# Design review: a minibinder against a Ferrimonas TIGR02444 family protein

The target was a TIGR02444 family protein from Ferrimonas.

Target sequence: MQITAEQYWQFSERVWQQHGARQTALELQDQHGLEPNLLLLALLLEQHGQFLEEGQFRLLRDAQAQWCEKMLAPYRQLRRLARNNLPTESYQQMLEVELVMEKRSQQLMLKALNHLRVQSSGDNLTACLRAQDIDPLALPGPMLEQLTHLFRSSEPDLPDTLAG

Starting binder: DDDFLWADLSAAEEDDALVRALSRVVAELSTSGDPSSAAELAEAVEDFIKSMIEFFGDGSSARSLERRVSRFVRWLSRR

The two are predicted to dock like this:
């Protein structure tokens, strides 16, 4: 089953609407260098019953690392400095451009994913964290618990009717 | 205004649209005029332009981008 760019983006939007998910991902990014788009892809793959090893997640991270380091991170810094220096409409335009740049990060990883052989079982959360040099056991307990909850609540084989 | 067409663009067209959008953003930042943050913002703009040149720096695209960035930097220095 192949993940499309539209599926990835729409999934990302749904995840970011969940209480605490965006805040946790941003804290992981700021404190541990986590790329939220890679975490989102790990979760989406798990929902499709597709698993990758740590080295394969590292290849996905690498596919967009230069884009993020050279373009997206400097743009985010520019946007932060501009926040109180622009009319609201102009700042919204900066946010829209940032979304385009986020979508490119996702597209770069999907292109790399097309060359990887997925497995039918595994642990994408752990593999994804380790691919980014994050030891899950070194994370604060509440942060790891939030991530684990996110991965459990998003499993694709748990239909709503069974939750009743 | 071409930003509503982002989804239909090829990679090369997306790069050109992004450069245009970024040029508009930088132009707007130059007209905001808050002197208390102007030096830090100008440095961040210059750093971002350097990153754009490095990242998009194939032959023809890089030269076109450099000319646009140089014109803008000169305009910013006037303020």
């Amino acid at each position: 089953m192949q993940i499309t760019a539209e599926q990835y983006w729409q999934f990302s939007e749904r995840v970011w609407q969940q209480h605490g998910a965006r805040q946790t991902a941003l804290e992981l990014q700021d404190q541990h260098g986590l790329e939220p788009n890679l975490l989102l892809l790990a979760l989406l793959l798990e929902q499709h019953g597709q698993f990758l090893e740590e080295g394969q997640f590292r290849l996905l991270r690498d596919a967009q690392a230069q884009w993020c380091e050279k373009m997206l991170a400097p743009y985010r810094q520019l946007r932060r400095l501009a926040r109180n220096n622009l009319p609201t409409e102009s700042y919204q335009q900066m946010l829209e451009v940032e979304l385009v740049m986020e979508k490119r990060s996702q597209q770069l990883m999907l292109k790399a994913l097309n060359h990887l052989r997925v497995q039918s079982s595994g642990d994408n959360l752990t593999a994804c964290l380790r691919a980014q040099d994050i030891d899950p056991l070194a994370l604060p307990g509440p942060m790891l618990e939030q991530l684990t909850h996110l991965f459990r609540s998003s499993e694709p084989d748990l239909p709503d009717t069974l939750a009743g | 205004d071409d930003d509503f067409l982002w989804a239909d663009l090829s990679a090369a067209e997306e790069d050109d649209a992004l450069v245009r959008a970024l040029s508009r953003v930088v132009a707007e930042l130059s007209t905001s005029g808050d002197p208390s943050s102007a030096a830090e913002l100008a440095e961040a703009v210059e750093d971002f332009i350097k990153s754009m040149i490095e990242f998009f720096g194939d032959g023809s695209s890089a030269r076109s981008l450099e000319r646009r960035v140089s014109r803008f930097v000169r305009w910013l220095s006037r303020r």

All structures and outcomes here were computed, and none was tested at the bench.

## Mutant 1

The binder mutations were p.Leu29Ile in helix 1 and p.Glu40Gln in helix 2, where the old residues touched target Leu86 and Leu81, respectively. The predicted effect on binding was a probable impairment, and the starting design stayed. Ile29 added target Leu78 and Met94, while Gln40 kept its partner. Those contacts did not explain the loss.

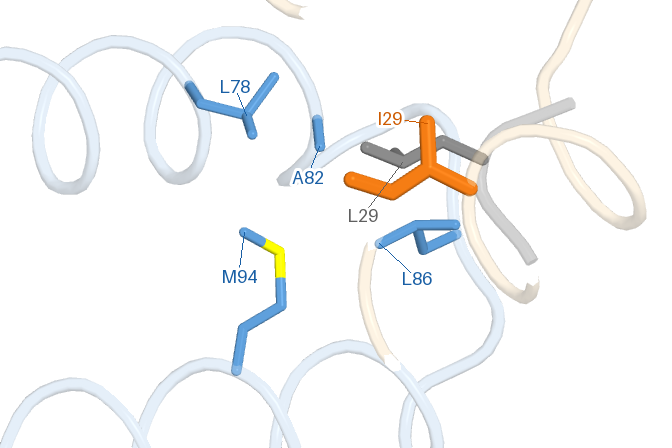
p.Leu29Ile (old side chain gray, new orange) with target Leu78, Ala82, Leu86 and Met94 (blue). These views use one predicted model apiece and draw its polar contacts as dashes; only those that persist from model to model count as bonds in the text.

## Mutant 2

p.Ser51Leu replaced a helix 2 serine that grazed target Lys70 and Met71, and p.Ser64Arg a helix 3 serine with no lasting contact. Predicted affinity increased, making this the best design so far. Leu51 rested on target Pro74, while Arg64 stayed clear. Covering the nonpolar proline ring was the likelier benefit, though neither mutation was tried alone.

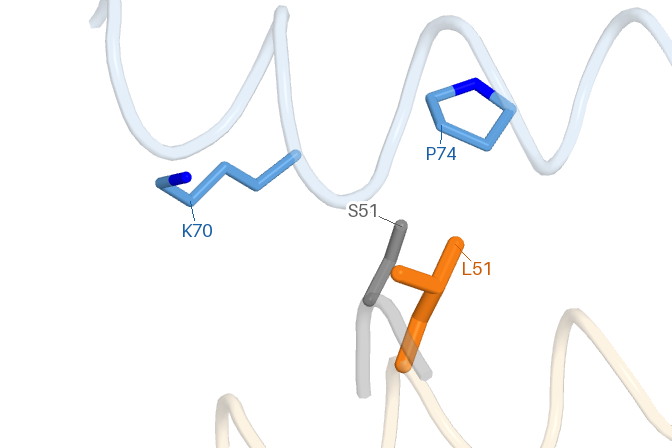
p.Ser51Leu with target Lys70 and Pro74.

## Mutant 3

p.Ala17Met altered a helix 1 alanine that brushed target Val97, and p.Ala44Met a helix 2 alanine that brushed target Leu78 and Leu81. Per the model, the pair probably impaired recognition severely, and it was dropped. Met17 reached target Val100, and Met44 met Gln77 and both leucines. Despite the added contact, one methionine may have crowded the interface.

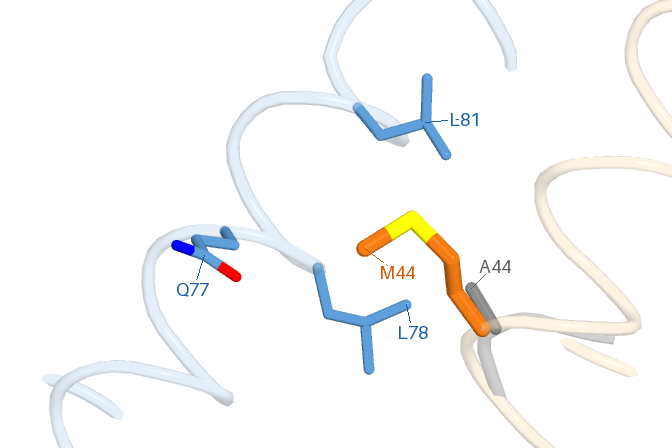
p.Ala44Met with target Gln77, Leu78 and Leu81.

## Mutant 4

p.Glu28Asp shortened a helix 1 residue that touched target Leu86 and Pro87 and hydrogen-bonded to Ser90. It came with p.Ala44Leu, at the edge of target Leu78 and Leu81. Predicted binding was greatly diminished, and the mutant was set aside. Asp28 lost only Leu86. Leu44 gained nothing, and binder Glu40 left target Leu81, suggesting that the extra bulk fitted poorly.

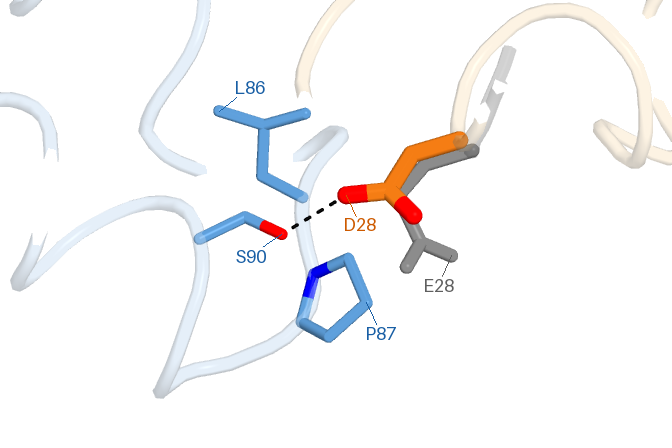
p.Glu28Asp with target Leu86, Pro87 and Ser90.

## Mutant 5

p.Asp1Ser changed the binder's N-terminus, which had no stable contact, and p.Ala21Leu a helix 1 residue against target Gln93. In silico, the pair raised affinity and became the best design so far. Ser1 remained free, while Leu21 settled onto target Met94 and Val97. Filling this hydrophobic patch plausibly outweighed the contacts that binder Leu18 and Arg24 lost.

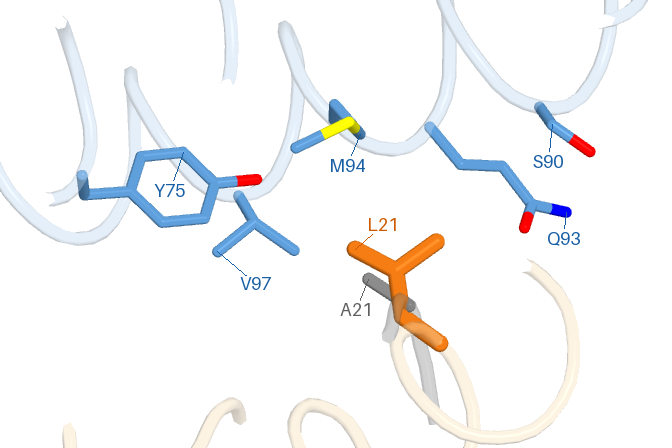
p.Ala21Leu with target Tyr75, Ser90, Gln93, Met94 and Val97.

## Mutant 6

In helix 1, p.Leu21Gly removed the side chain on target Met94 and Val97, and p.Val25Ile enlarged one on target Leu86. The modeled complex suggested looser binding than in the best design so far, which stood. Ile25 picked up Met94, but Gly21 only skimmed Val97. Glycine probably cost both hydrophobic burial and helix stability.

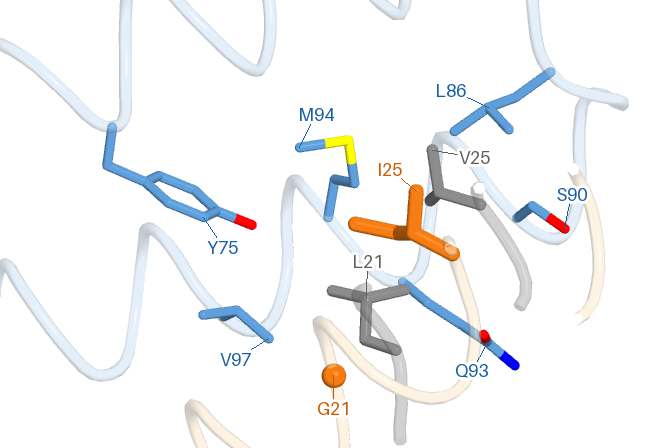
p.Leu21Gly and p.Val25Ile with target Tyr75, Leu86, Gln93, Met94 and Val97.

## Mutant 7

p.Leu5Asn, in the binder's N-terminal loop, replaced a residue grazing target Val100, while p.Ala44Tyr put a ring beside target Leu78 and Leu81. The prediction was a probable, large impairment, so neither was kept. Asn5 made no steady contact. Tyr44 engaged target Gln77 and both leucines, but binder Glu40 and Leu41 each lost a partner. Three larger residues at 44 had now fared badly, suggesting limited room, although each came with another mutation.

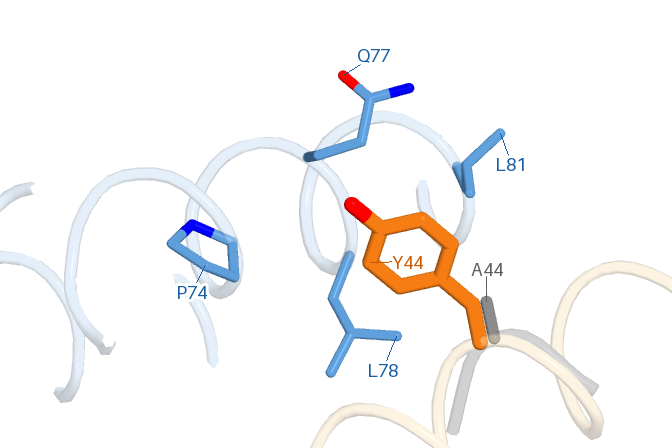
p.Ala44Tyr with target Pro74, Gln77, Leu78 and Leu81.

## Mutant 8

In helix 2, p.Leu51Ala trimmed the residue on target Pro74, and p.Phe56Arg replaced the ring on target Trp67 and Met71. Predicted affinity fell far below the best design so far, which was retained. Ala51 lost Pro74. Arg56 kept only Met71 and sat near target Arg104, so charge repulsion may have compounded the lost packing.

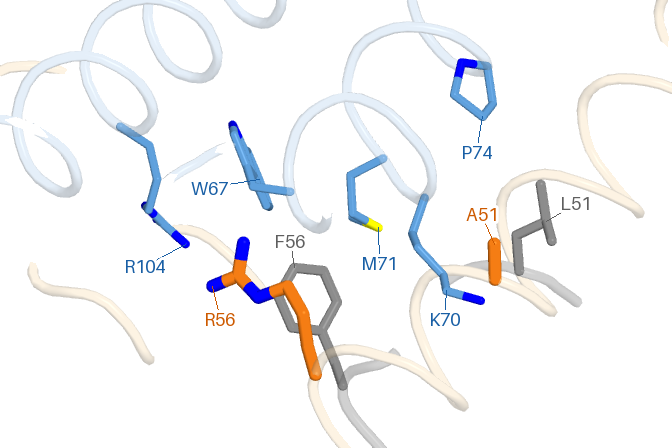
p.Phe56Arg and p.Leu51Ala with target Trp67, Lys70, Met71, Pro74 and Arg104.

## Mutant 9

p.Leu5Val shortened the loop residue near target Val100, and p.Glu28Phe replaced the partner of target Pro87 and Ser90. The model indicated that recognition was probably impaired, and the pair was discarded. Val5 had no lasting contact. Phe28 lay against target Leu86 and Pro87 but could not hydrogen-bond to Ser90, possibly a poor trade.

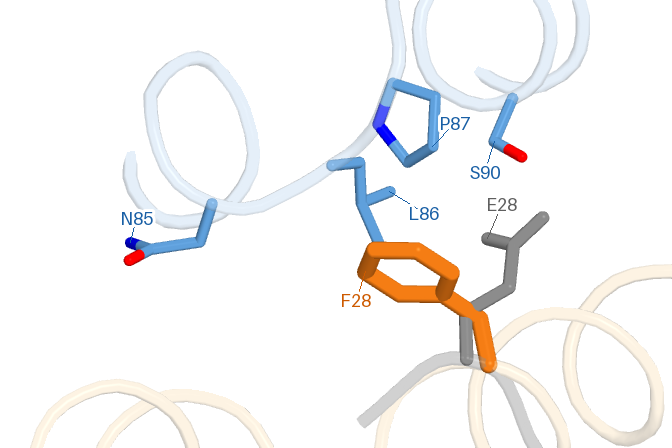
p.Glu28Phe with target Asn85, Leu86, Pro87 and Ser90.

## Mutant 10

p.Leu22Ile altered a helix 1 residue brushing target Leu78, and p.Leu41Phe a helix 2 residue nestled against target Leu81, Ala82 and Leu86. Modeled binding was sharply diminished, and neither advanced. Ile22 stayed marginal. Phe41 added target Leu78 and Asn85, but binder Glu40 lost Leu81. The ring may have been too large for the site.

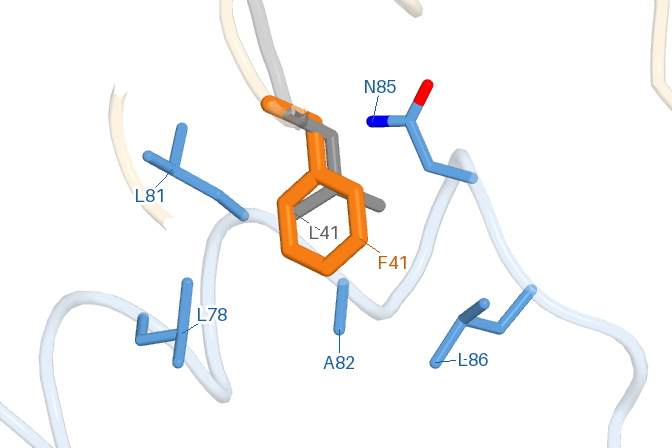
p.Leu41Phe with target Leu78, Leu81, Ala82, Asn85 and Leu86.

## Mutant 11

p.Leu5Asp and p.Phe56Asp replaced residues that, respectively, grazed target Val100 and covered target Trp67 and Met71. In silico, affinity was much lower, and the pair was abandoned. Neither aspartate held a contact. With arginine at 56 also faring badly, that site appeared to need a hydrophobic group rather than either charge.

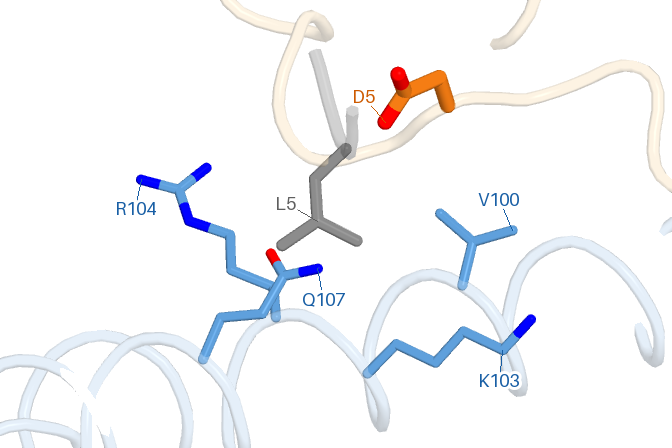
p.Leu5Asp with target Val100, Lys103, Arg104 and Gln107.

## Mutant 12

p.Glu28Lys reversed the charge beside target Pro87 and Ser90, and p.Phe55Trp enlarged a helix 2 ring on target Trp67, Lys70 and Met71. The modeled complex pointed to much looser binding, so the best design so far stood. Lys28 lost the Ser90 hydrogen bond, Trp55 added target Gln66, and the binder shifted, pulling Leu21 off target Met94. Either the lost anchor or the bulkier ring could have been responsible.

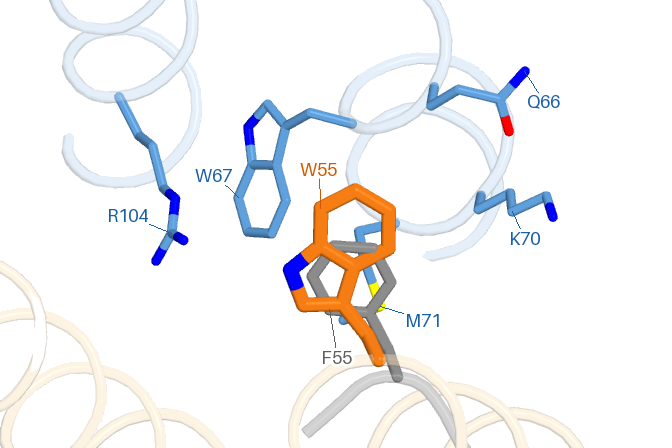
p.Phe55Trp with target Gln66, Trp67, Lys70, Met71 and Arg104.

## Mutant 13

p.Leu41Tyr enlarged the residue on target Leu81, Ala82 and Leu86, while p.Phe48Ala removed a helix 2 ring spanning target Met71, Pro74, Tyr75 and Leu78. A severe impairment of binding was predicted, and both were dropped. The binder could not be placed reliably, leaving no contacts to interpret. Losing a central hydrophobic anchor, crowding position 41, or both could explain this.

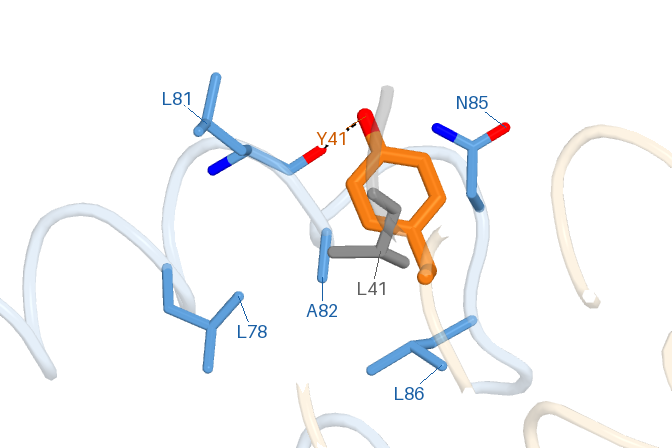
p.Leu41Tyr with target Leu78, Leu81, Ala82, Asn85 and Leu86.

## Mutant 14

p.Glu28Asp, at the contact with target Pro87 and Ser90, was paired with p.Gly33Pro in a binder loop lacking stable contacts. Predicted affinity roughly matched the best design so far, which was not replaced. Asp28 kept both interactions, and Pro33 stayed clear. Aspartate thus seemed tolerated, pointing to Leu44 as the problem in mutant 4.

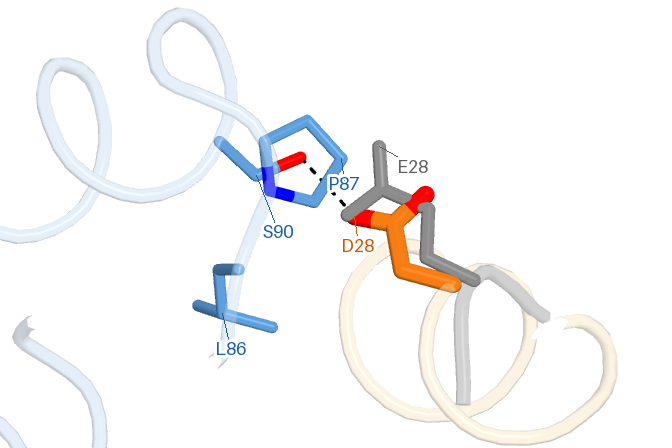
p.Glu28Asp with target Leu86, Pro87 and Ser90.

## Mutant 15

p.Ala17Leu changed a helix 1 residue that by then had no steady contact, alongside p.Glu28Asp at target Pro87 and Ser90. Per the model, recognition was probably enhanced, and this became the best design so far. Leu17 covered target Val97 and Val100, binder Leu18 and Leu21 gained target Tyr75, and Asp28 kept its hydrogen bond. Since Asp28 had looked neutral, the extended hydrophobic packing was the likely cause.

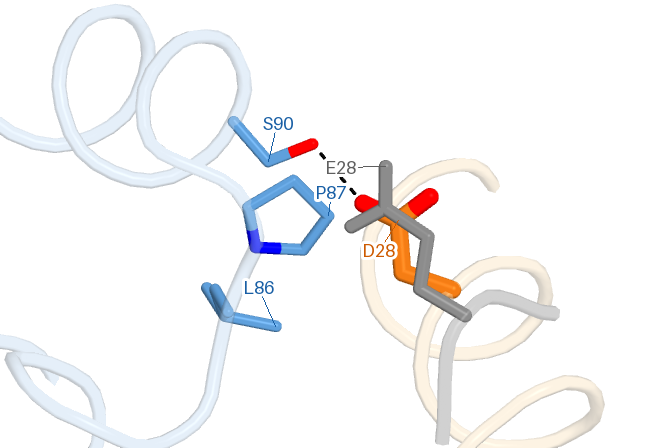
p.Glu28Asp with target Leu86, Pro87 and Ser90.

## Mutant 16

p.Trp6Val shrank a loop residue lying on target Gln107, and p.Val25Arg put a charge where valine touched target Leu86 and Met94. Predicted binding was greatly diminished, and neither was kept. Val6 only brushed Gln107. Arg25 hydrogen-bonded to target Gln93 but left Leu86, and the binder moved, taking Leu17 off both target valines. The polar bond apparently could not repay that lost packing.

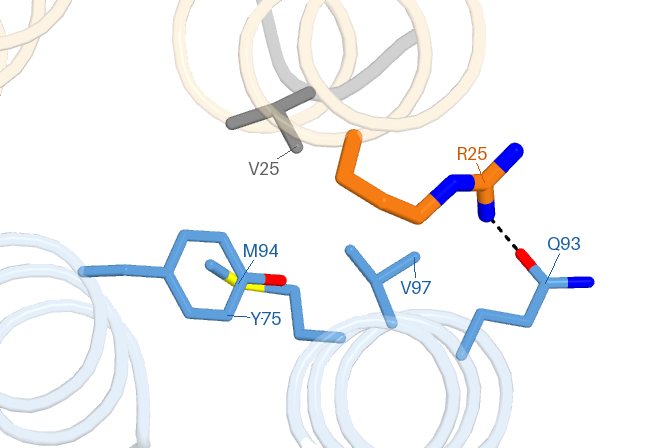
p.Val25Arg with target Tyr75, Gln93, Met94 and Val97, the old binder overlaid on the new pose.

## Mutant 17

p.Ala11Pro altered a helix 1 residue grazing target Arg104, together with p.Val25Arg at target Leu86 and Met94. In silico, affinity dropped steeply, and the best design so far remained. Pro11 made no lasting contact. Arg25 again bonded to target Gln93, and the binder again shifted and lost the Leu17 contacts. The repetition implicated arginine, though proline may also have disturbed the helix.

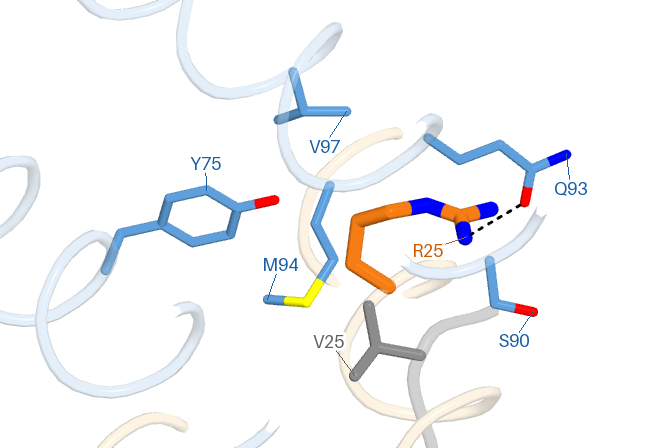
p.Val25Arg with target Tyr75, Ser90, Gln93, Met94 and Val97, the old binder overlaid on the new pose.

## The final design

Mutant 15 was the overall best, carrying p.Asp1Ser, p.Ala17Leu, p.Ala21Leu, p.Glu28Asp, p.Ser51Leu and p.Ser64Arg. Its interface was modeled with confidence, and its predicted binding far exceeded that of the starting design.

Final sequence: SDDFLWADLSAAEEDDLLVRLLSRVVADLSTSGDPSSAAELAEAVEDFIKLMIEFFGDGSSARRLERRVSRFVRWLSRR

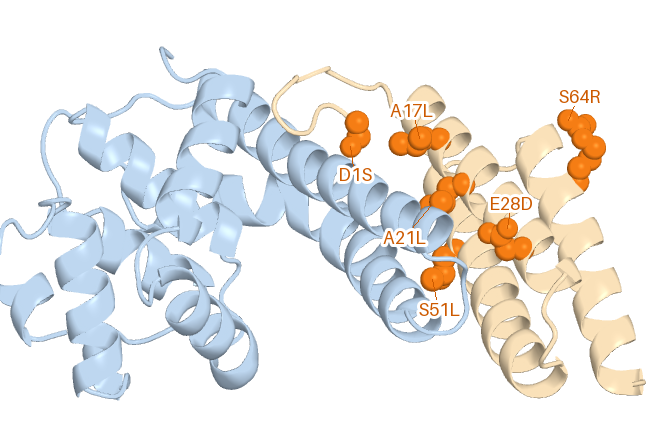
The final complex, with the target pale blue, the binder pale orange and side chains that differ from the start as orange spheres.

## What this target wanted

The predictions favored broad hydrophobic coverage from two binder helices. Each gain included a leucine replacing a small residue: at 17 against target Val97 and Val100, at 21 against Met94 and Val97, and at 51 against Pro74. They also favored keeping compact aliphatic residues at binder 25 and 41, around target Leu86, and phenylalanines at 48, 55 and 56, over the surface from target Trp67 to Leu78.

Polar contacts complemented this core. The preferred designs had aspartate or glutamate at binder 28, hydrogen-bonded to target Ser90. The final model also paired binder Glu14 with target Arg104, though position 14 was never varied.

The predictions disfavored enlarging binder Ala44, aromatic rings at 41, arginine at 25, either charge at 56, and stripping the side chains at 21 or 48. Extra contacts alone did not ensure better predicted binding. Because mutations always came in pairs, each single-position preference remained an inference.